The nanobody covered a mostly helical face of a PRD domain-containing protein from Propionibacteriaceae, together with neighbouring loops. This surface combined a hydrophobic patch, acidic side chains at its margins and a helix bearing histidine and arginines. All structures and binding effects described here were predicted by computation, and none was measured.

Target sequence: MSSDTTSADVVALAEQVQERLPEPLPDVTQLWRTLEVLQPGLEQRGWHMNDTQRLALATHLAAAVRRFATGEQVAAIDPVFFSEVSDDAMALAGELLAPIQQTPDIQIEEKFLVAVHLDAAQIS

Starting nanobody: EVQLVESGGGLVQPGGSLRLSCAASGSTNIVSITAWYRQAPGKGRELVAGIIGDDRRVYADSVKGRFTISRDNAKNTLYLQMNSLRPEDTAVYYCAFFILDLWTGGADRYWGQGTLVTVSS

Folding the sequences together gives this model.
């Protein structure tokens, strides 16, 4: 796929997310910032995401925006699960979270949860 | 609040089978990981099997080929089919759901109450 990777696609996806949330994000621009990273990151790796996968990931990222705004941390995840996603998925997850993280260090759990969505995009 | 209720435990002879169920209620949010853990007397809680996202399944080496994890998303229910049971499988089995709450953004793990499986002749 190559749909339009411009801010228009990002804005449209963010609007879909806002409509699905029980309460919209007060500042959607944080979501825009992380979503702008997604398509270039996928293209660099030769990965694809369909509309359903993109919406699921964007919804997760909106929740992450809310967590970072409040300082809430993700609960611990059994480390045995971390090896089930690729290093490349973990790396892109870090790239997605960087524009919205409030501290220089992000929990490995935060990256892993994003990476689960990205790992599904690794179509062979 | 999310509640997880396990069922299906019991006493079974070696070589027998049991199917555990875990019904989740009170959650309408994103479930990232679902898993079965077990705790034998005097031991820590250990992962038995898990599902990551939609379809990635993980099994402890000790249960591979004998146990099958599955999930029915429509019923919000996690299953563990346990075949060829051995005495060392005796434990309290717990289900766990890792859930993203869209209202708060919170991401946390929820445990069931446990169901006892005893494998003994």
């Amino acid at each position: 796929m190559s749909s339009d990777t411009t801010s228009a696609d990002v804005v449209a996806l963010a609007e879909q997310v806002q409509e699905r949330l029980p309460e919209p994000l007060p500042d959607v621009t944080q979501l825009w910032r992380t979503l702008e990273v997604l398509q270039p990151g996928l293209e660099q790796r030769g990965w694809h995401m369909n509309d359903t996968q993109r919406l699921a990931l964007a919804t997760h990222l909106a929740a992450a925006v809310r967590r970072f705004a409040t300082g809430e941390q993700v609960a611990a995840i059994d480390p045995v699960f971390f090896s089930e996603v690729s290093d490349d998925a973990m790396a892109l997850a870090g790239e997605l979270l960087a524009p919205i993280q409030q501290t220089p260090d992000i929990q490995i759990e935060e990256k892993f949860l994003v990476a689960v969505h990205l790992d599904a995009a690794q179509i062979s | 609040e999310v509640q997880l209720v396990e069922s299906g435990g019991g006493l079974v002879q070696p070589g027998g089978s049991l199917r555990l169920s875990c019904a989740a209620s009170g959650s309408t949010n994103i479930v990232s990981i679902t898993a079965w853990y077990r705790q034998a007397p005097g031991k820590g809680r250990e992962l038995v099997a898990g599902i990551i996202g939609d379809d990635r399944r993980v099994y402890a080496d000790s249960v591979k080929g004998r146990f099958t994890i599955s999930r029915d998303n429509a019923k919000n229910t996690l299953y563990l089919q346990m075949n060829s049971l051995r005495p060392e499988d005796t434990a309290v089995y717990y289900c766990a759901f890792f859930i993203l709450d869209l209202w708060t953004g919170g991401a946390d793990r929820y445990w069931g109450q446990g169901t006892l499986v005893t494998v003994s002749s």

Numbering is sequential along each chain, without an antibody scheme. At the start, binder I33, L47, I52 and F98 covered the hydrophobic patch around target I77, F81, F112 and L113. Binder Y37 hydrogen-bonded to target D78, and binder R56 formed a salt bridge with target D119. CDR3 ran across target P22, T59, H60 and A63, anchored by backbone hydrogen bonds from binder G105 to target R67 and binder A107 to target A75. Each mutant carried one substitution in the binder and was compared with the template, the best design up to that point.

T104S, in CDR3, left predicted affinity about the same. Threonine only grazed target R66 and E72, as did serine, so the missing methyl group apparently had little to do at the interface.

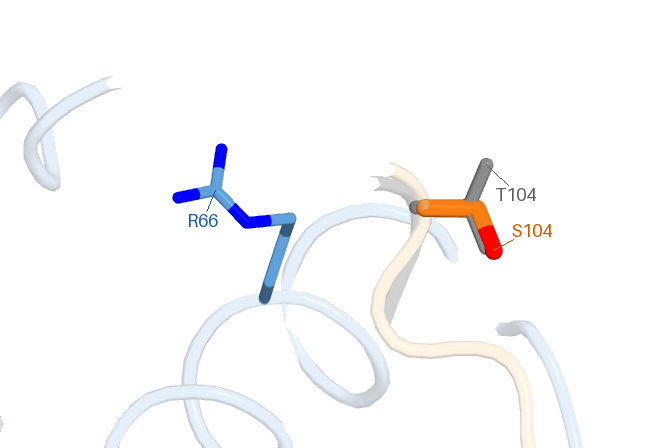
T104S beside target R66, with the old side chain in gray, the new one in orange and target residues in blue. The close-ups each come from a single predicted structure, whose polar contacts are dashed; the description keeps to bonds found in a majority of the models.

The CDR3 substitution G106E brought no clear predicted gain or loss. Glycine had scarcely reached target R67 and E72, whereas glutamate packed against E72 and brought two negative charges together. Any repulsion seemed tolerable here, and the template kept glycine.

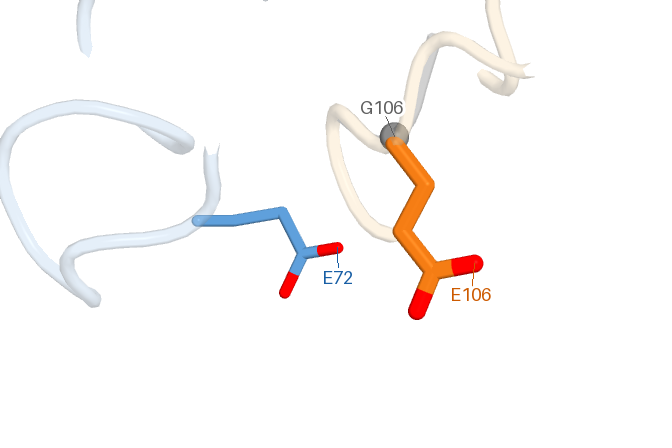
G106E shown with target E72.

With F98P, also in CDR3, the modelled interface deteriorated sharply. Phenylalanine had rested against target V74, A75, I77 and L113, but proline held no stable contact. The nanobody shifted, binder I33 left target I77, and the backbone bond between binder A107 and target A75 disappeared. Proline probably both emptied a hydrophobic site and disturbed the backbone supporting the loop.

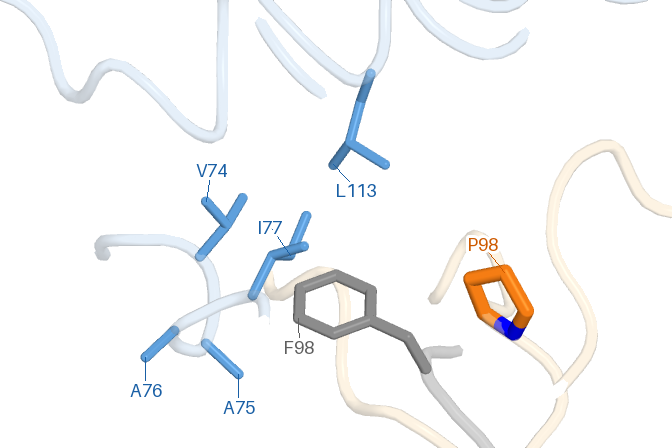
F98P with target V74, A75, A76, I77 and L113.

L102P, further along CDR3, produced a large predicted loss. Leucine had packed against target P22 and T59, while proline only brushed L21, T59 and A63. Binder D108 also left target A75, and a new hydrogen bond from binder R109 to the backbone of target A76 did not compensate. A short, rigid ring seemed a poor replacement for leucine's hydrophobic reach.

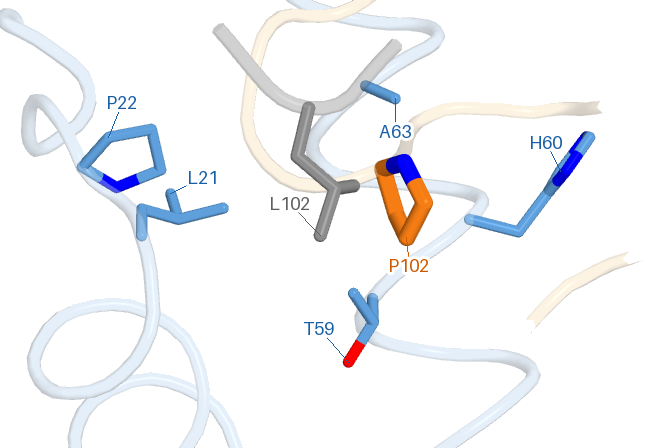
L102P among target L21, P22, T59, H60 and A63.

Predicted affinity was essentially unchanged by G105L in CDR3. Leucine preserved glycine's backbone hydrogen bond to target R67 and added packing against target A63 and R66, but binder L102 lost touch with target P22. These effects may have cancelled, and the substitution was not carried forward.

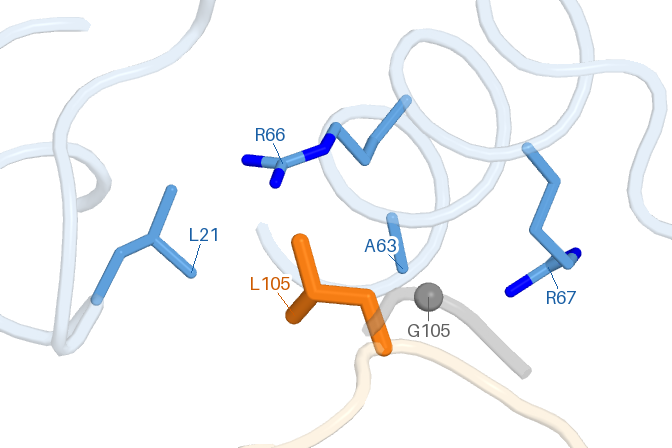
G105L near target L21, A63, R66 and R67.

L102S lowered predicted affinity. Packing against target P22 and T59 gave way to a backbone hydrogen bond with target R67, and the nanobody moved. Binder L100 gained contact with target L113, and binder W103 with target A63 and R66, but binder I33 left target I77 and binder F98 left target A75 and L113. A small polar residue apparently could not hold the loop in place as leucine did.

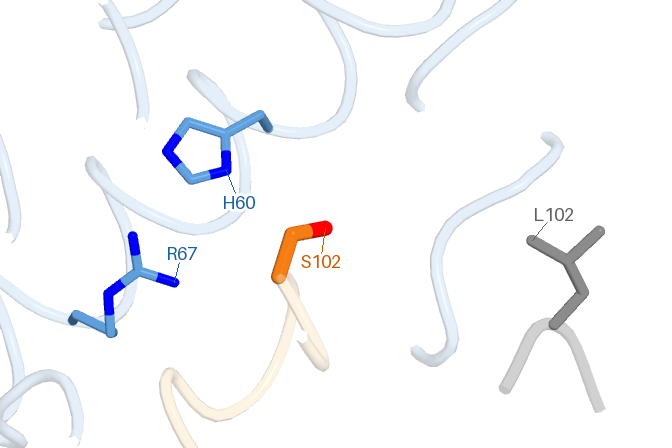
L102S with target H60 and R67, the old binder overlaid on the new pose.

In CDR2, I52V made little difference to the modelled interface. Valine met the same target residues as isoleucine, namely F81, E84, F112 and V116, although binder L102 lost its packing on target P22. The smaller branched side chain seemed sufficient, but the template retained isoleucine.

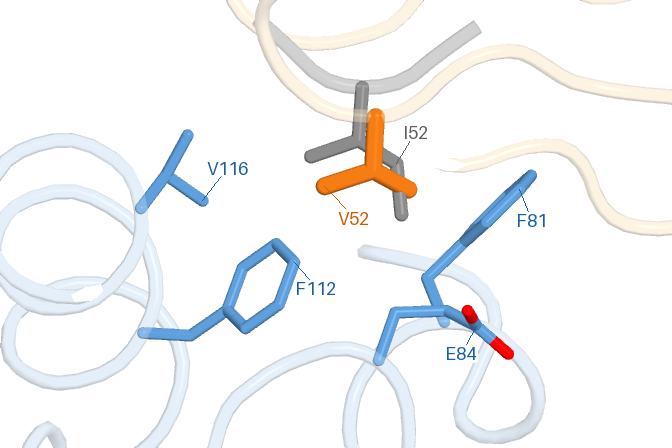
I52V against target F81, E84, F112 and V116.

W103R, in CDR3, gave a predicted gain and became the new template. Arginine packed against target P22 as tryptophan had, and the neighbouring binder L102 now reached target L21 as well. Removing the bulky indole may have let the loop settle, though so small a change in contacts did not establish the cause.

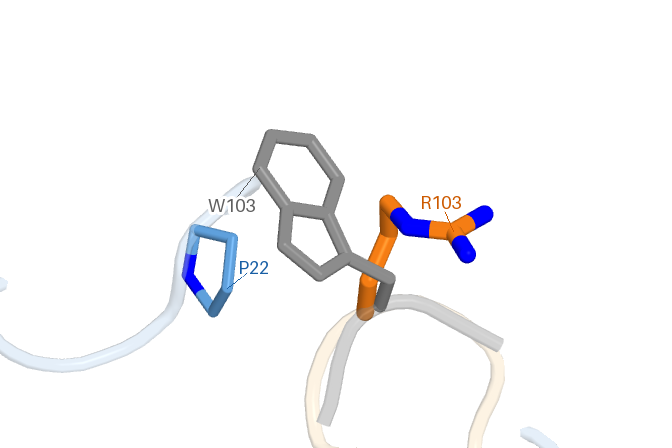
W103R next to target P22.

On this template, predicted affinity was lower with L102E. Leucine had contacted target L21, P22 and T59, of which glutamate kept only T59. Binder F98 left target V74, while binder D108 left target A75 and approached the similarly charged target E72. As with proline and serine, the likely cost was the loss of leucine's nonpolar packing.

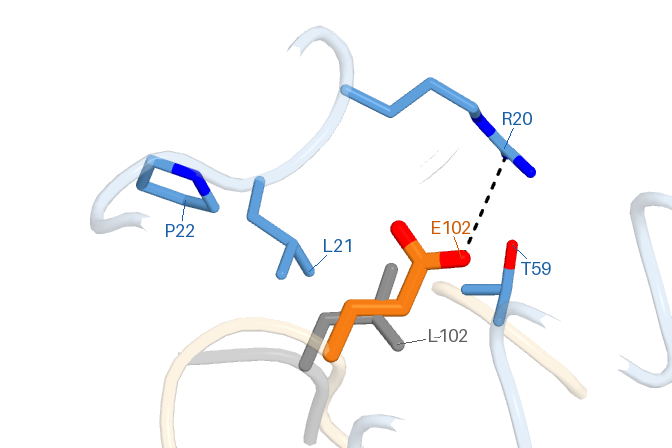
L102E with target R20, L21, P22 and T59.

I52V, repeated in the presence of binder R103, was again neutral for predicted affinity. Both side chains packed against target F81, E84, F112 and V116, which suggested that isoleucine's extra carbon was dispensable in either setting. The template stayed as it was.

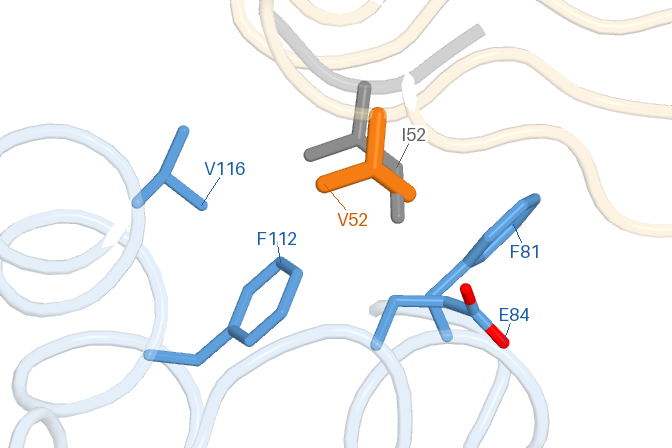
I52V on the R103 template, with target F81, E84, F112 and V116.

The modelled interface deteriorated with F98D. Aspartate gave up the ring's contacts with target V74, A75 and L113 and hardly reached I77, and binder D108 left target A75. Binder L47 and V58 gained packing on target D78 and V80 respectively, and the backbone of binder L102 bonded to target R66, but these did not make up the difference. A short, charged group was presumably ill suited to such nonpolar surroundings.

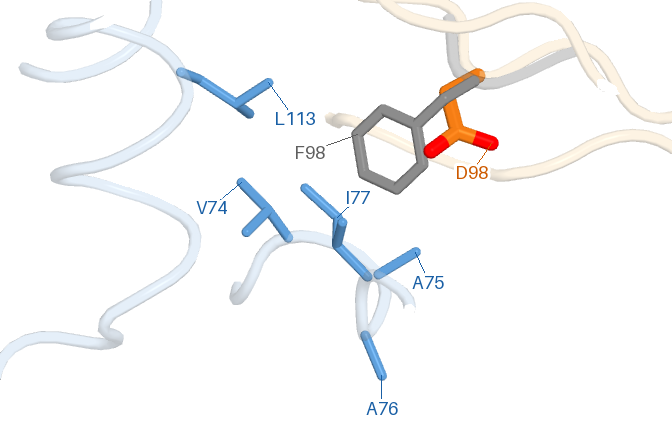
F98D with target V74, A75, A76, I77 and L113.

R56K, in CDR2, held predicted affinity level. Lysine reproduced arginine's salt bridge with target D119 and its hydrogen bond to the backbone of target E84, and also packed against E84. The backbone bond from binder L102 to target R66 appeared here too. Either long, positive side chain seemed to serve this acidic margin, and arginine stayed.

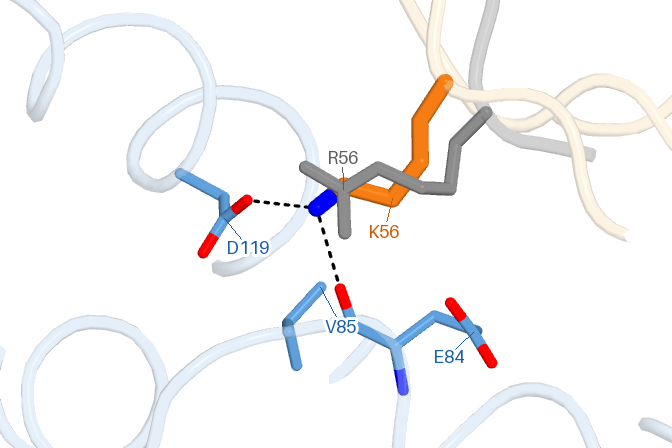
R56K near target E84, V85 and D119.

For F98L, predicted affinity was close to the template's. Leucine kept the packing on target I77 and L113 but not on V74 and A75. Binder D108 left target A75, while hydrogen bonds formed from the backbone of binder L102 to target R66 and from binder R109 to the backbone of target A76. Set beside proline and aspartate, this suggested that hydrophobic bulk reaching I77 and L113 mattered more than aromaticity. Phenylalanine was retained.

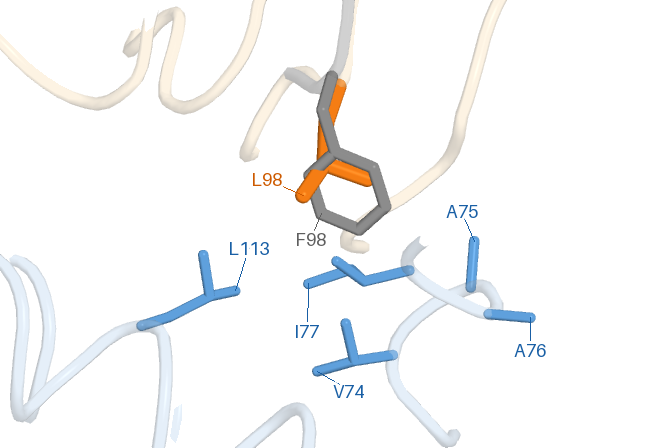
F98L with target V74, A75, A76, I77 and L113.

R103K neither improved nor weakened the modelled interface appreciably. Lysine, similarly long and positive, lay against target P22 as arginine did. It added a backbone hydrogen bond to target R66 without evident benefit and was not adopted.

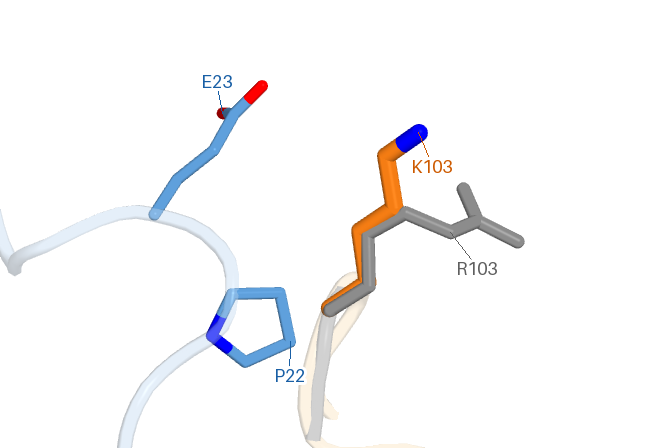
R103K beside target P22 and E23.

R103G left predicted affinity much as it was. Glycine gave up the packing on target P22 and only skimmed that residue and R66. The template kept arginine, but since no side chain seemed necessary, the earlier gain more plausibly came from removing tryptophan than from adding charge.

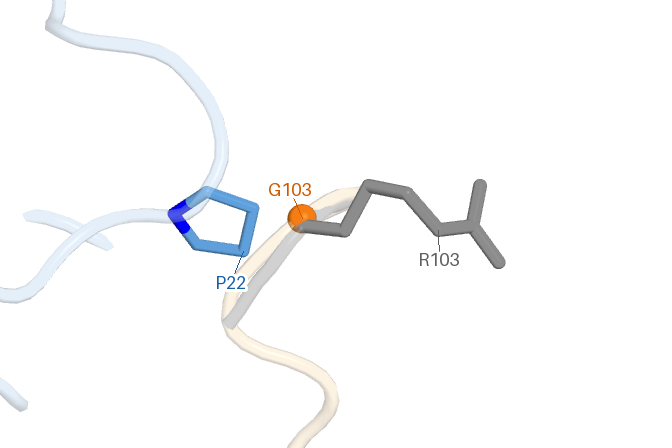
R103G next to target P22.

The modelled interface improved with S32R in CDR1, and this mutant became the template. Serine had made only glancing contact with target L113. Arginine hydrogen-bonded to target H60, H117 and the backbone of L113, while packing against L113 and H117. Its length and hydrogen-bond donors probably let it engage a site that serine could not reach. Elsewhere, the backbone of binder L102 bonded to target R66, binder L100 left target H60, and binder D108 moved from target A75 toward target E72.

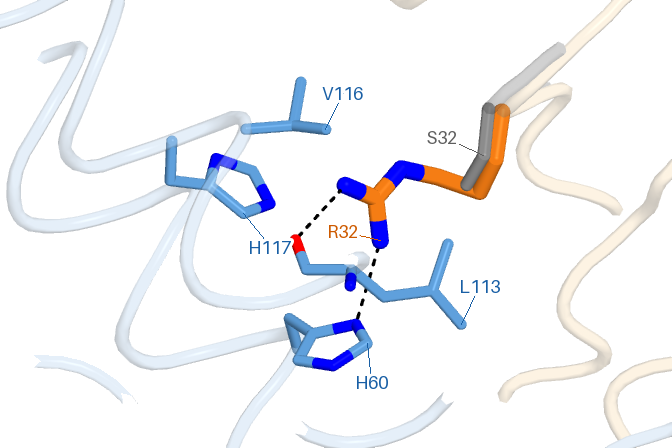
S32R with target H60, L113, V116 and H117.

G105E caused a large predicted loss. Glutamate packed against target R66 but sat near the negative charge of target E72, and the backbone bond to target R67 was gone. Binder R32 lost its bonds to target H60 and L113, and binder Y37 its bond to target D78. Renewed packing of binder L100 on target H60 and a bond from binder R109 to the backbone of target A76 did not offset this. Since leucine had been tolerated on an earlier template, charge was a likelier cause than size.

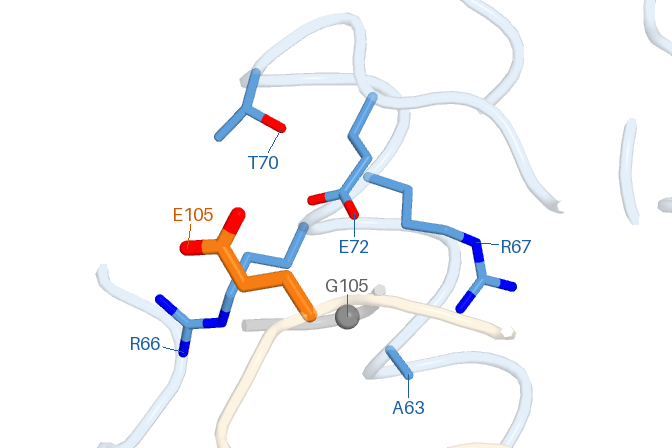
G105E among target A63, R66, R67, T70 and E72.

Retested on the template carrying binder R32 and R103, G106E showed no distinct change in predicted affinity. Glycine had lain at the fringe of target E72, and glutamate again placed a like charge nearby. Binder D108 moved away from that charge and back onto target A75, while binder R56 lost packing on target E84. The shift of D108 may have eased the repulsion, and the template was kept.

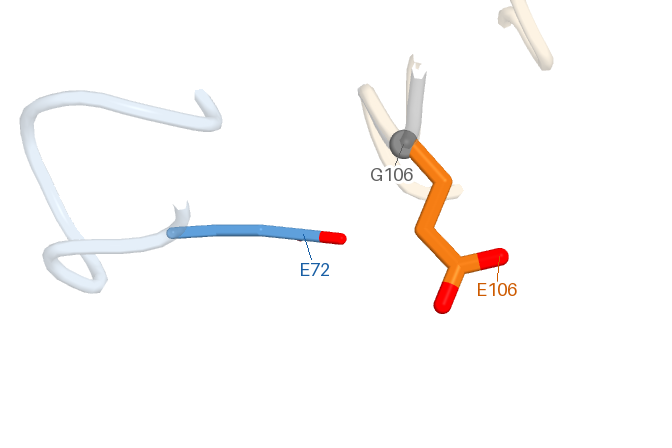
G106E on the R32 and R103 template, with target E72.

The best design overall carried W103R and S32R. Its predicted affinity was higher than that of the starting nanobody, and its interface was modelled with confidence. In that model, binder R103 also formed a salt bridge with target E23.

Best design: EVQLVESGGGLVQPGGSLRLSCAASGSTNIVRITAWYRQAPGKGRELVAGIIGDDRRVYADSVKGRFTISRDNAKNTLYLQMNSLRPEDTAVYYCAFFILDLRTGGADRYWGQGTLVTVSS

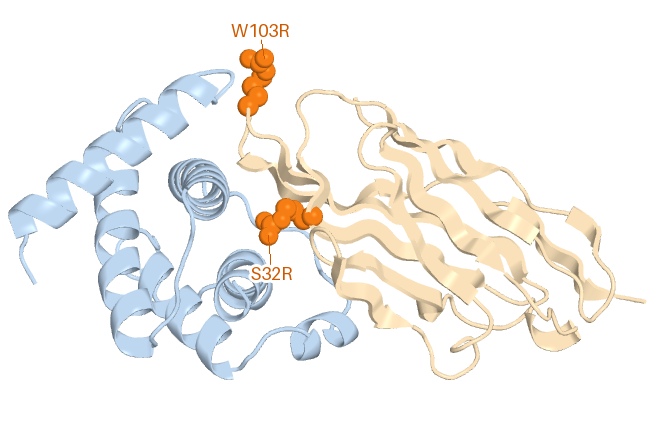
The whole final complex, with the target in pale blue, the binder in pale orange and the side chains that differ from the start as orange spheres.

Against this target, the predictions favored hydrophobic anchors in CDR3: phenylalanine or leucine at binder position 98, reaching target I77 and L113, and leucine at 102, against target L21, P22 and T59. Isoleucine or valine at binder 52 covered the patch around target F81 and F112. Around these anchors, they favored arginine at binder 32 for target H60, L113 and H117, and arginine or lysine at binder 56 for target D119. Binder I33, Y37, L47, V58, L100 and A107 also contacted the target but were never varied.

Binder positions 104 and 106 tolerated the substitutions tried, 103 did better in the predictions with arginine, lysine or glycine than with tryptophan, and 105 accepted glycine or leucine, both preserving the backbone bond to target R67. The predictions argued against proline or an acidic residue at binder 98 and 102, serine at 102, and glutamate at 105, close to target E72.